Designing an antibody Fv against a bacterial deaminase

The target, bacterial 2-iminobutanoate/2-iminopropanoate deaminase: MLYISGQLSRDPDTGRTAPGGARDHAVLALANMERVLCEAGLSKADVVQCRIYISDIDMWDEVNEAYSEFFTDHKPARCVVPCGKLHFGCLVEIEAVAEVPK

The starting antibody: VH: QLQLQESGPGLVKPSETLTLTCTVSGGSINSSSSSWVWIRQPPGKGLEWIGHIFFNGITSYNPSLKSRVTVSVDTSKNQFSLKLNSVAATDTALYYCARSTSKYFGRAIDIWGQGTLVTVSS VL: QSALTQPASVSGSPGQSITISCTGTSSEFGKYSYVSWYQQHPGKAPELMIYKVNKRPSGVSDRFSGSKSGNTASLTISGLQAEDEADYYCSSSDLFFLQVFGGGTKLTVL

Folding the sequences together gives this model.
Amino acid sequence: MLYISGQLSRDPDTGRTAPGGARDHAVLALANMERVLCEAGLSKADVVQCRIYISDIDMWDEVNEAYSEFFTDHKPARCVVPCGKLHFGCLVEIEAVAEVPK
Amino acid sequence: QLQLQESGPGLVKPSETLTLTCTVSGGSINSSSSSWVWIRQPPGKGLEWIGHIFFNGITSYNPSLKSRVTVSVDTSKNQFSLKLNSVAATDTALYYCARSTSKYFGRAIDIWGQGTLVTVSS
Amino acid sequence: QSALTQPASVSGSPGQSITISCTGTSSEFGKYSYVSWYQQHPGKAPELMIYKVNKRPSGVSDRFSGSKSGNTASLTISGLQAEDEADYYCSSSDLFFLQVFGGGTKLTVL
């Protein structure tokens, strides 16, 4: 099993937080998660669990739209948790677990 | 149905400031998934991205134009605007306003105005 | 870095497939960048044909497909029709909202 640390809606290399709304934040957090998967030789099809932290419950629909577009065929076990302010002004953080084949 | 319409002068003298306004109808400019875009096309040439503004006031500009460009939003009028300072003949173009949305994963410009021709002439 | 590179023109006959290339630098096609394609008929505003490299918005024919390999993106039009005659632009945008267009390609259908 690969345990993926929470991926913020922020570029870890430059420190820039996504400049838009909750959907833009969700897209960036998902892109960061996918990059971690790729570096481990895995893909989004290997993800078995996601926990999605959002800074405000009113962002749920926008975040869910980005998530559902990302996970079209394979859908991991999921919860979306409103949690208050996230670090660096991020609106979204995603932690995940992926299955490592073999 | 969301629609965009450019308005402003068709003729501007060199060294002056070009101001264009885009009116948004059929939807709110204050949409958190949208950004509001200016693009131009010189006669017989290709598309050039000028810049955009997000619902929360964050802007990004084409580096080649950044020193002369300001994009702003007026949510009370459901409008956004382009200000281009110190214009020259090379700024003659068809100017489009447009909507970019994150509803297309990775963002895309899905709605365009009809364009308004601006000629810079002395 | 001011524009993505596209051929100035391509041509094809009805029923054929054609491909339009779009080449950028590694920075223009960076880790958070996504490619889109726009069709522009004469006198008309551009219309979105492809987003996120290879996705079609609702209402766009499946004759249009996109791909990307390395720093080159491609638009393929199969079953070419007279109405496909237009200018085509690629664009790269990143999640931090910097954007660049290609120089455009005129498609002629003979």

The site combines a target loop, including R16, P19, G20 and G21, with helices where nonpolar V27, L28 and A31 lie among charged R23, D24 and E34. Antibody residues are marked heavy or light and numbered sequentially along each chain; unmarked residues are the target's. All structures and binding effects here come from computational prediction, not from experiment.

1. Q: Heavy F55 in CDR-H2 rests against G21. In CDR-L3, light L95 contacts V27 and L28, and light F96 contacts D11, R16 and L28. What does heavy F55->R / light L95->I / light F96->Q do? A: Predicted binding is much weaker than at the start, and no reliable pose emerges. Trading two contacting rings for polar side chains may remove needed packing.

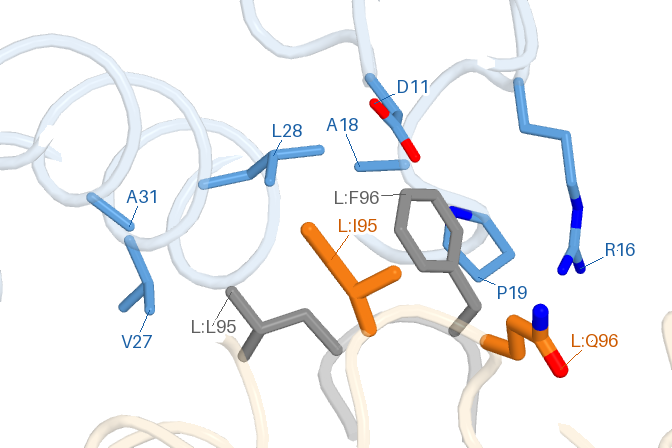
Light F96->Q / light L95->I on the earlier pose, old side chains gray and new orange, with target residues including R16, V27 and L28 in blue. The close-ups each come from a single predicted structure, whose polar contacts are dashed; a bond that most other predictions lack is treated as absent in the text.

2. Q: Heavy S35 in CDR-H1 has no lasting contact, heavy I58 lies against P19, and heavy K103 in CDR-H3 meets R23 through packing and a backbone hydrogen bond. What follows from heavy S35->A / heavy I58->T / heavy K103->I? A: Computed binding goes up sharply, making this the best design so far. Heavy T58 only grazes R16 and P19, and the other two make no lasting contact. The pose shifts, however: light K31 and light Y32 engage E34, while heavy-chain contacts with E62, G21 and R23 are lost. The gain may reflect this repositioning, though no single replacement can be credited.

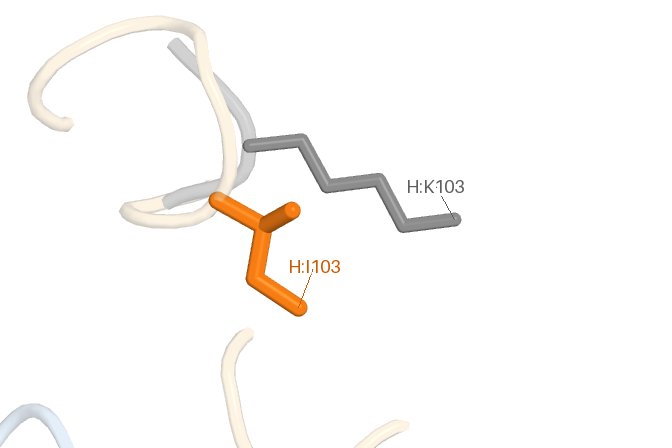
Heavy K103->I on the new pose, with no target residue near enough to draw.

3. Q: Heavy F54 covers P19 and G20, light Y32 in CDR-L1 contacts A31 and hydrogen-bonds to E34, and light F96 touches D11, R16, P19 and L28. How does heavy F54->Y / light Y32->R / light F96->L fare? A: The predicted effect is strongly negative, and the pose is uncertain. These surfaces may depend on the shapes of the original rings.

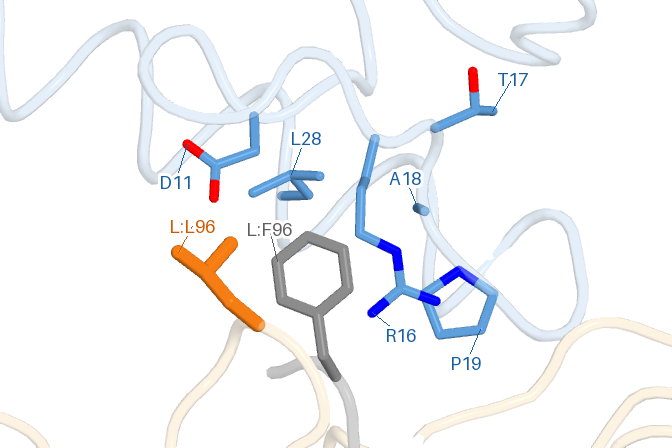
Light F96->L on the earlier pose, near D11, R16, P19 and L28.

4. Q: Heavy S32 shares a backbone hydrogen bond with G21, heavy F54 covers P19 and G20, and heavy S60 hydrogen-bonds to R16. What about heavy S32->R / heavy F54->L / heavy S60->G? A: This is predicted to diminish binding greatly. The antibody cannot be placed reliably, perhaps because its hold on the target loop is disturbed in several places.

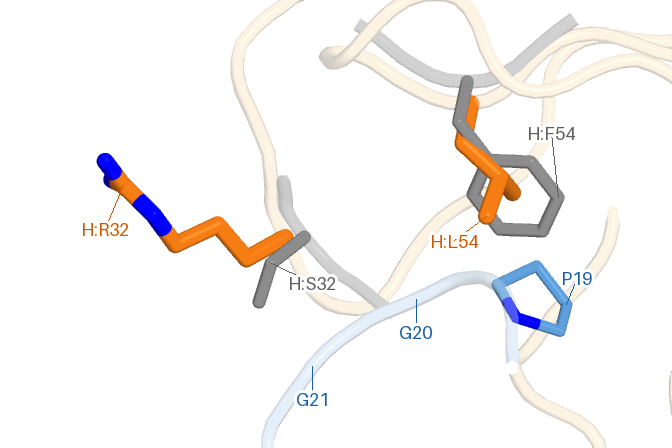
Heavy S32->R / heavy F54->L on the earlier pose, beside P19, G20 and G21.

5. Q: Heavy S33 grazes D24, heavy I103 has no lasting contact, light K31 forms a salt bridge with E34, and light F97 lies against P19 and D24. What comes of heavy S33->N / heavy I103->G / light K31->E / light F97->W? A: Computed binding goes down steeply. Heavy N33 hydrogen-bonds to E62, heavy G103 brushes R23 and D24, and light W97 keeps the old ring's contacts. Light E31 now faces E34, and exchanging attraction for repulsion is a likely cost.

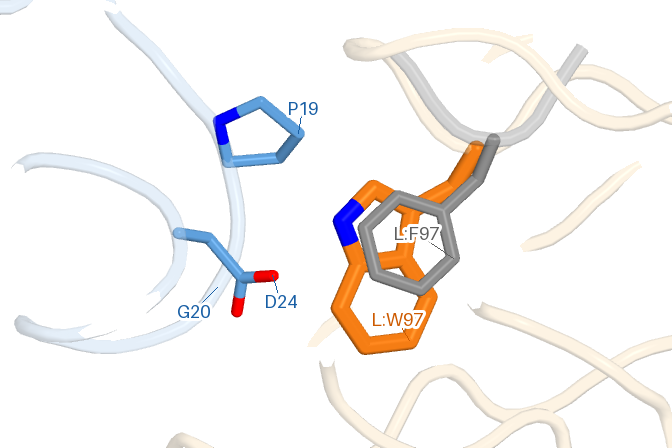
Light F97->W beside P19, G20 and D24.

6. Q: With heavy S32 bonded to G21, heavy F54 over P19 and G20, and light K31 paired with E34, what does heavy S32->H / heavy F54->T / light K31->N bring? A: Predicted binding is far weaker, with no dependable pose. Threonine lacks the ring's broad face and asparagine lacks lysine's charge; either loss could matter.

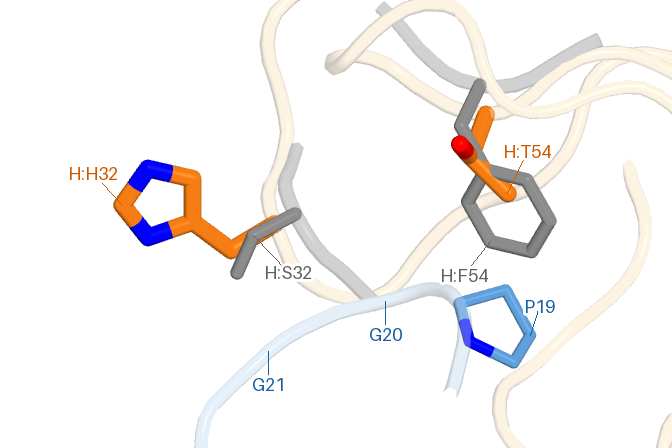
Heavy S32->H / heavy F54->T on the earlier pose, near P19, G20 and G21.

7. Q: Heavy S33 skims D24, while heavy S60 and heavy S102 hydrogen-bond to R16 and D24 respectively. What happens with heavy S33->R / heavy S60->Q / heavy S102->Y? A: The set is predicted to be very harmful. In a shifted pose, heavy R33 forms a salt bridge with E65, heavy Q60 contacts P19 and heavy Y102 contacts R23. Heavy R107 also pairs with D24, and heavy F55 reaches G21. These gains apparently cannot make up for the serines' compact hydrogen bonds.

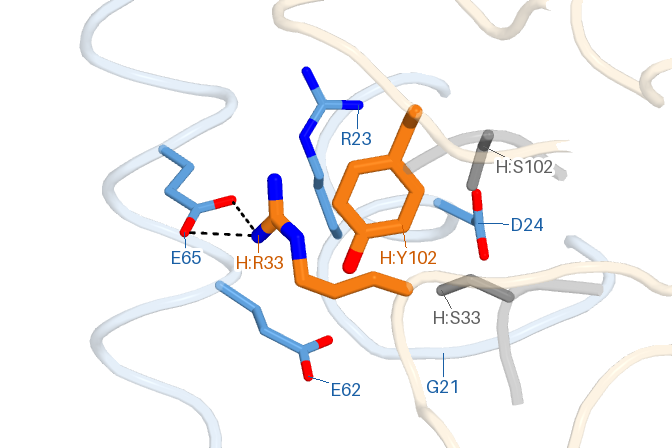
Heavy S102->Y / heavy S33->R near R23, D24, E62 and E65.

8. Q: Heavy S32 bonds to G21, heavy F54 and light F97 both touch P19, and light Y32 meets A31 and E34. How does heavy S32->P / heavy F54->M / light Y32->F / light F97->P turn out? A: The predicted effect is heavily negative, leaving the pose unresolved. Proline restricts the backbone and lacks an amide hydrogen, so it may distort both antibody loops. Phenylalanine also has no hydroxyl to offer E34.

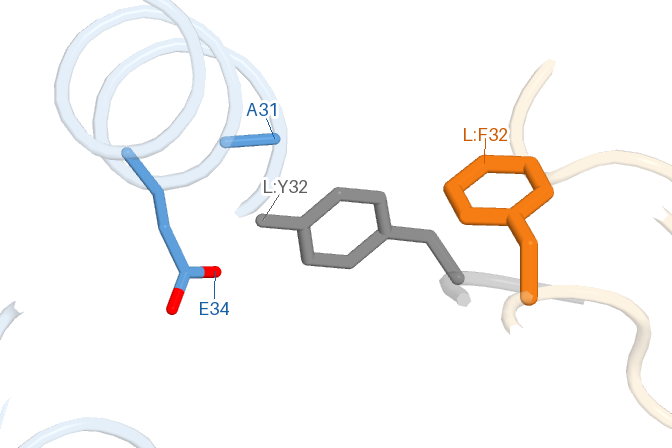
Light Y32->F on the earlier pose, beside A31 and E34.

9. Q: Heavy A35 has no lasting contact, heavy T59 and heavy S60 hydrogen-bond to R16, and light K31 pairs with E34. What results from heavy A35->S / heavy T59->S / heavy S60->D / light K31->E? A: Computed binding goes far down. Without a trustworthy pose the cause is uncertain, but an acid near E34 is again a suspect.

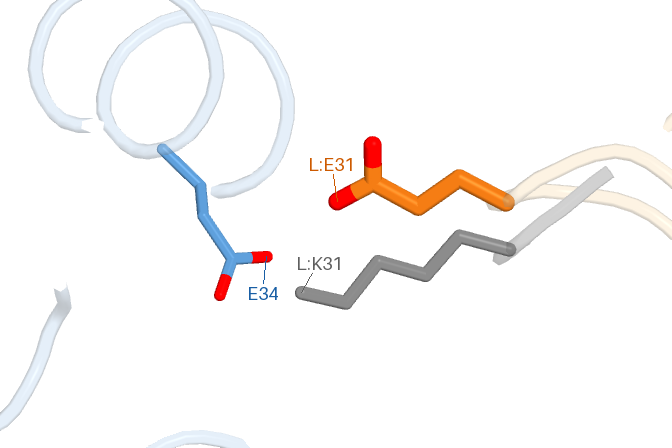
Light K31->E on the earlier pose, beside E34.

10. Q: Heavy S33 grazes D24, light F29 has no stable target contact, and light K31 pairs with E34. What about heavy S33->N / light F29->I / light K31->E? A: Predicted binding is much weaker, and the placement is unreliable. The charge reversal recurs, although losing light F29 could also reshape CDR-L1.

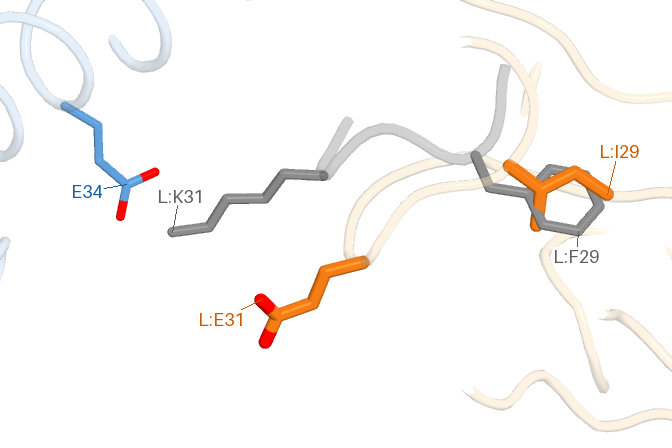
Light K31->E / light F29->I on the earlier pose, with E34.

11. Q: Heavy S33 skims D24, heavy S60 bonds to R16, light K31 pairs with E34, and light F97 touches P19 and D24. What does heavy S33->N / heavy S60->D / light K31->S / light F97->W do? A: It is predicted to diminish binding severely. Heavy N33 brushes D24 and E62, heavy D60 forms a salt bridge with R16, and light W97 retains the packing. Light S31 loses E34, suggesting that removing the attraction may be costly even without repulsion, though the tryptophan could share the blame.

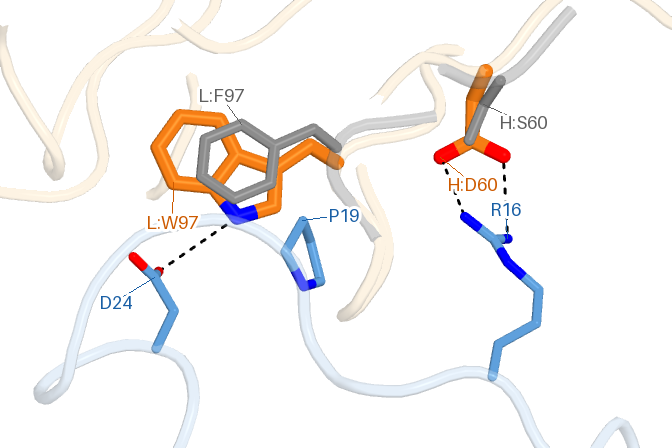
Light F97->W / heavy S60->D with R16, P19 and D24.

12. Q: Heavy S33 skims D24 and heavy S60 bonds to R16, while light V53 in CDR-L2 and light L98 in CDR-L3 have no lasting contact. How does heavy S33->N / heavy S60->D / light V53->A / light L98->R fare? A: Predicted binding is stronger, and this becomes the best design so far. Heavy D60 forms a salt bridge with R16, heavy N33 brushes G21, R23, D24 and E62, and light L95 gains V27. Light A53 makes no stable contact, and light R98 sits near the like-charged R16. The salt bridge plausibly outweighs that repulsion. Variant 11 shares both heavy replacements, so the light-chain differences separate their outcomes.

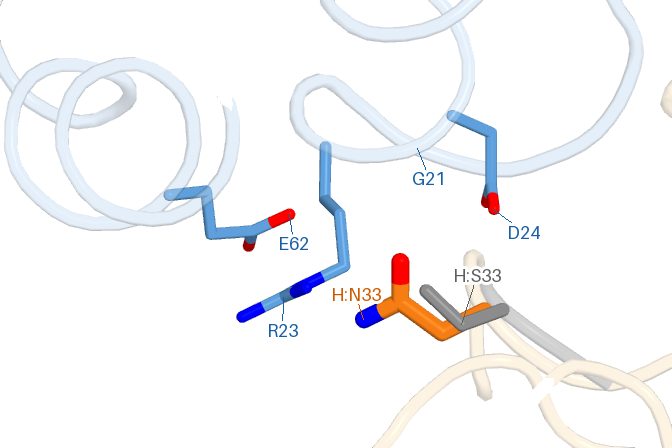
Heavy S33->N near G21, R23, D24 and E62.

13. Q: Heavy S32 bonds to G21, heavy S102 bonds to D24, and light R98 lies near R16. What follows from heavy S32->D / heavy S102->T / light R98->K? A: Computed binding goes down sharply. Heavy D32 keeps the backbone bond, light K98 remains near R16, and light K52 gains a salt bridge with E69. Heavy T102 merely grazes R23, so the lost D24 bond is a plausible cause, as is the added acid.

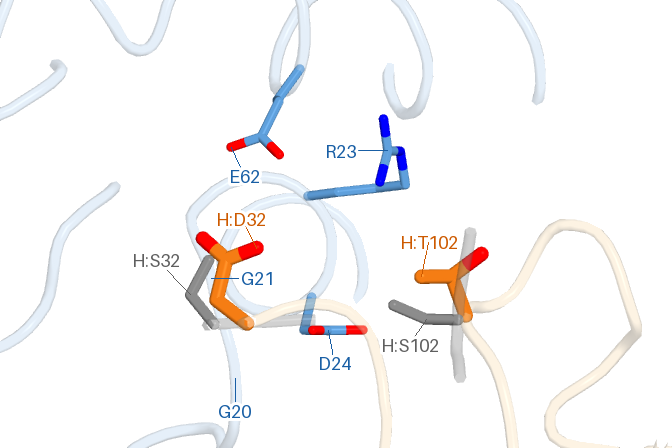
Heavy S32->D / heavy S102->T near G21, R23, D24 and E62.

14. Q: Heavy N33 brushes G21, R23, D24 and E62, heavy F55 now lacks stable contact, heavy D60 pairs with R16, and light F97 touches P19 and D24. What comes of heavy N33->H / heavy F55->Y / heavy D60->S / light F97->W? A: The predicted effect is strongly negative. Heavy H33 grazes G21 and E62, heavy Y55 stays unengaged, light W97 adds a hydrogen bond to D24, and CDR-H3 gains packing against R23 and D24. However, the R16 salt bridge becomes a hydrogen bond and heavy S102 loses its bond to D24, losses that probably count for more.

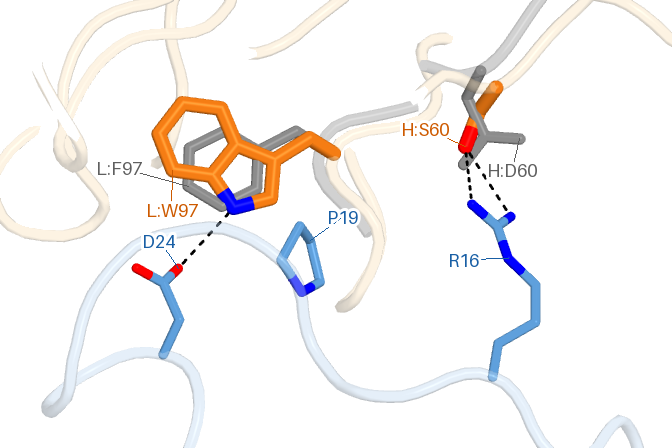
Light F97->W / heavy D60->S with R16, P19 and D24.

15. Q: Heavy T58 grazes R16, heavy T59 makes a backbone hydrogen bond to it, and light F97 touches P19 and D24. What about heavy T58->L / heavy T59->D / light F97->Y? A: Predicted binding is weaker. Heavy L58 reaches P19 and light Y97 adds a hydrogen bond to D24, but heavy D59 only skims R16. The lost backbone bond may be the cost, and an acid near an arginine does not guarantee a salt bridge.

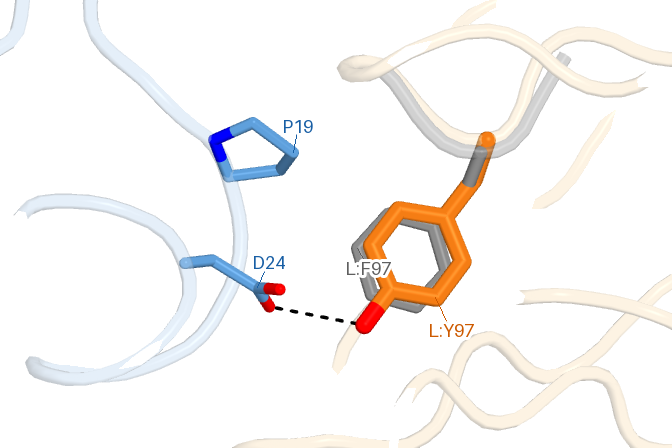
Light F97->Y beside P19 and D24.

16. Q: Heavy N33 lightly touches R23 and nearby residues, heavy D60 pairs with R16, and light Y32 meets A31 and E34. What does heavy N33->R / heavy D60->E / light Y32->Q bring? A: The combination is predicted to be very harmful, and no credible pose appears. Losing the tyrosine ring may matter, as may the longer heavy-chain side chains.

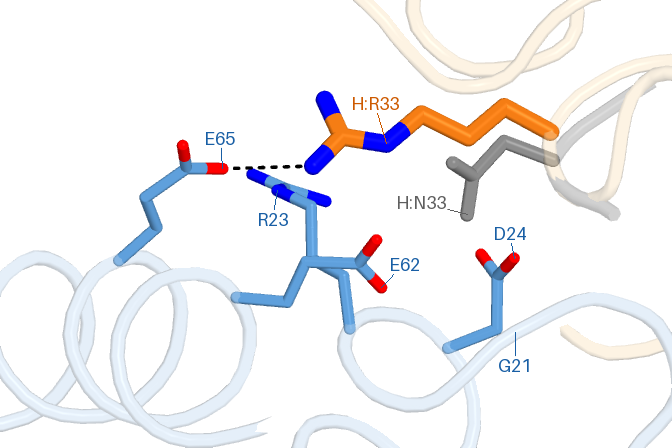
Heavy N33->R on the earlier pose, near R23, D24, E62 and E65.

17. Q: Heavy N33 brushes R23 and nearby residues, heavy A35 has no lasting contact, and heavy D60 pairs with R16. What happens with heavy N33->H / heavy A35->S / heavy D60->S? A: Computed binding goes down greatly. Heavy H33 lies against R23 and hydrogen-bonds to it, while heavy S60 offers R16 only a hydrogen bond. As in variant 14, the missing salt bridge is a likely cause, but both variants also carry the histidine, and heavy S35 could act indirectly.

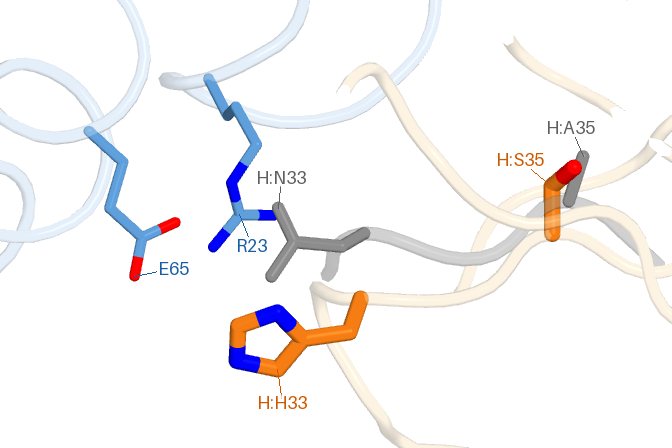
Heavy N33->H / heavy A35->S on the new pose, with R23 and E65.

The best design overall is variant 12, with predicted binding far stronger than the start's and a confidently modelled interface. It carries heavy S33->N / heavy S35->A / heavy I58->T / heavy S60->D / heavy K103->I / light V53->A / light L98->R.

Its sequence: VH: QLQLQESGPGLVKPSETLTLTCTVSGGSINSSNSAWVWIRQPPGKGLEWIGHIFFNGTTDYNPSLKSRVTVSVDTSKNQFSLKLNSVAATDTALYYCARSTSIYFGRAIDIWGQGTLVTVSS VL: QSALTQPASVSGSPGQSITISCTGTSSEFGKYSYVSWYQQHPGKAPELMIYKANKRPSGVSDRFSGSKSGNTASLTISGLQAEDEADYYCSSSDLFFRQVFGGGTKLTVL

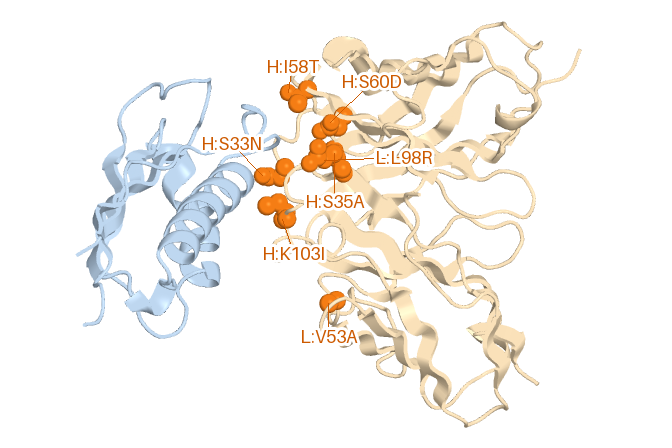
The whole final complex, with the target pale blue, the antibody pale orange and side chains that differ from the start as orange spheres.

What does this target want from a binder? Every variant changes several residues, so each preference is an inference. The predictions favor aromatic rings around P19, supplied by heavy F54, light F96 and light F97, with nonpolar light L95 against V27 and L28. They favor complementary charges, heavy D60 for R16 and light K31 for E34, with light Y32 both covering A31 and hydrogen-bonding to E34. They also favor small residues: heavy S102 bonding to D24, heavy S32 and heavy T59 making backbone bonds to G21 and R16, and possibly heavy A35 behind the interface. They argue against an acidic or neutral replacement for light K31, against shrinking or enlarging the contacting rings, and against giving up these hydrogen bonds for extra packing.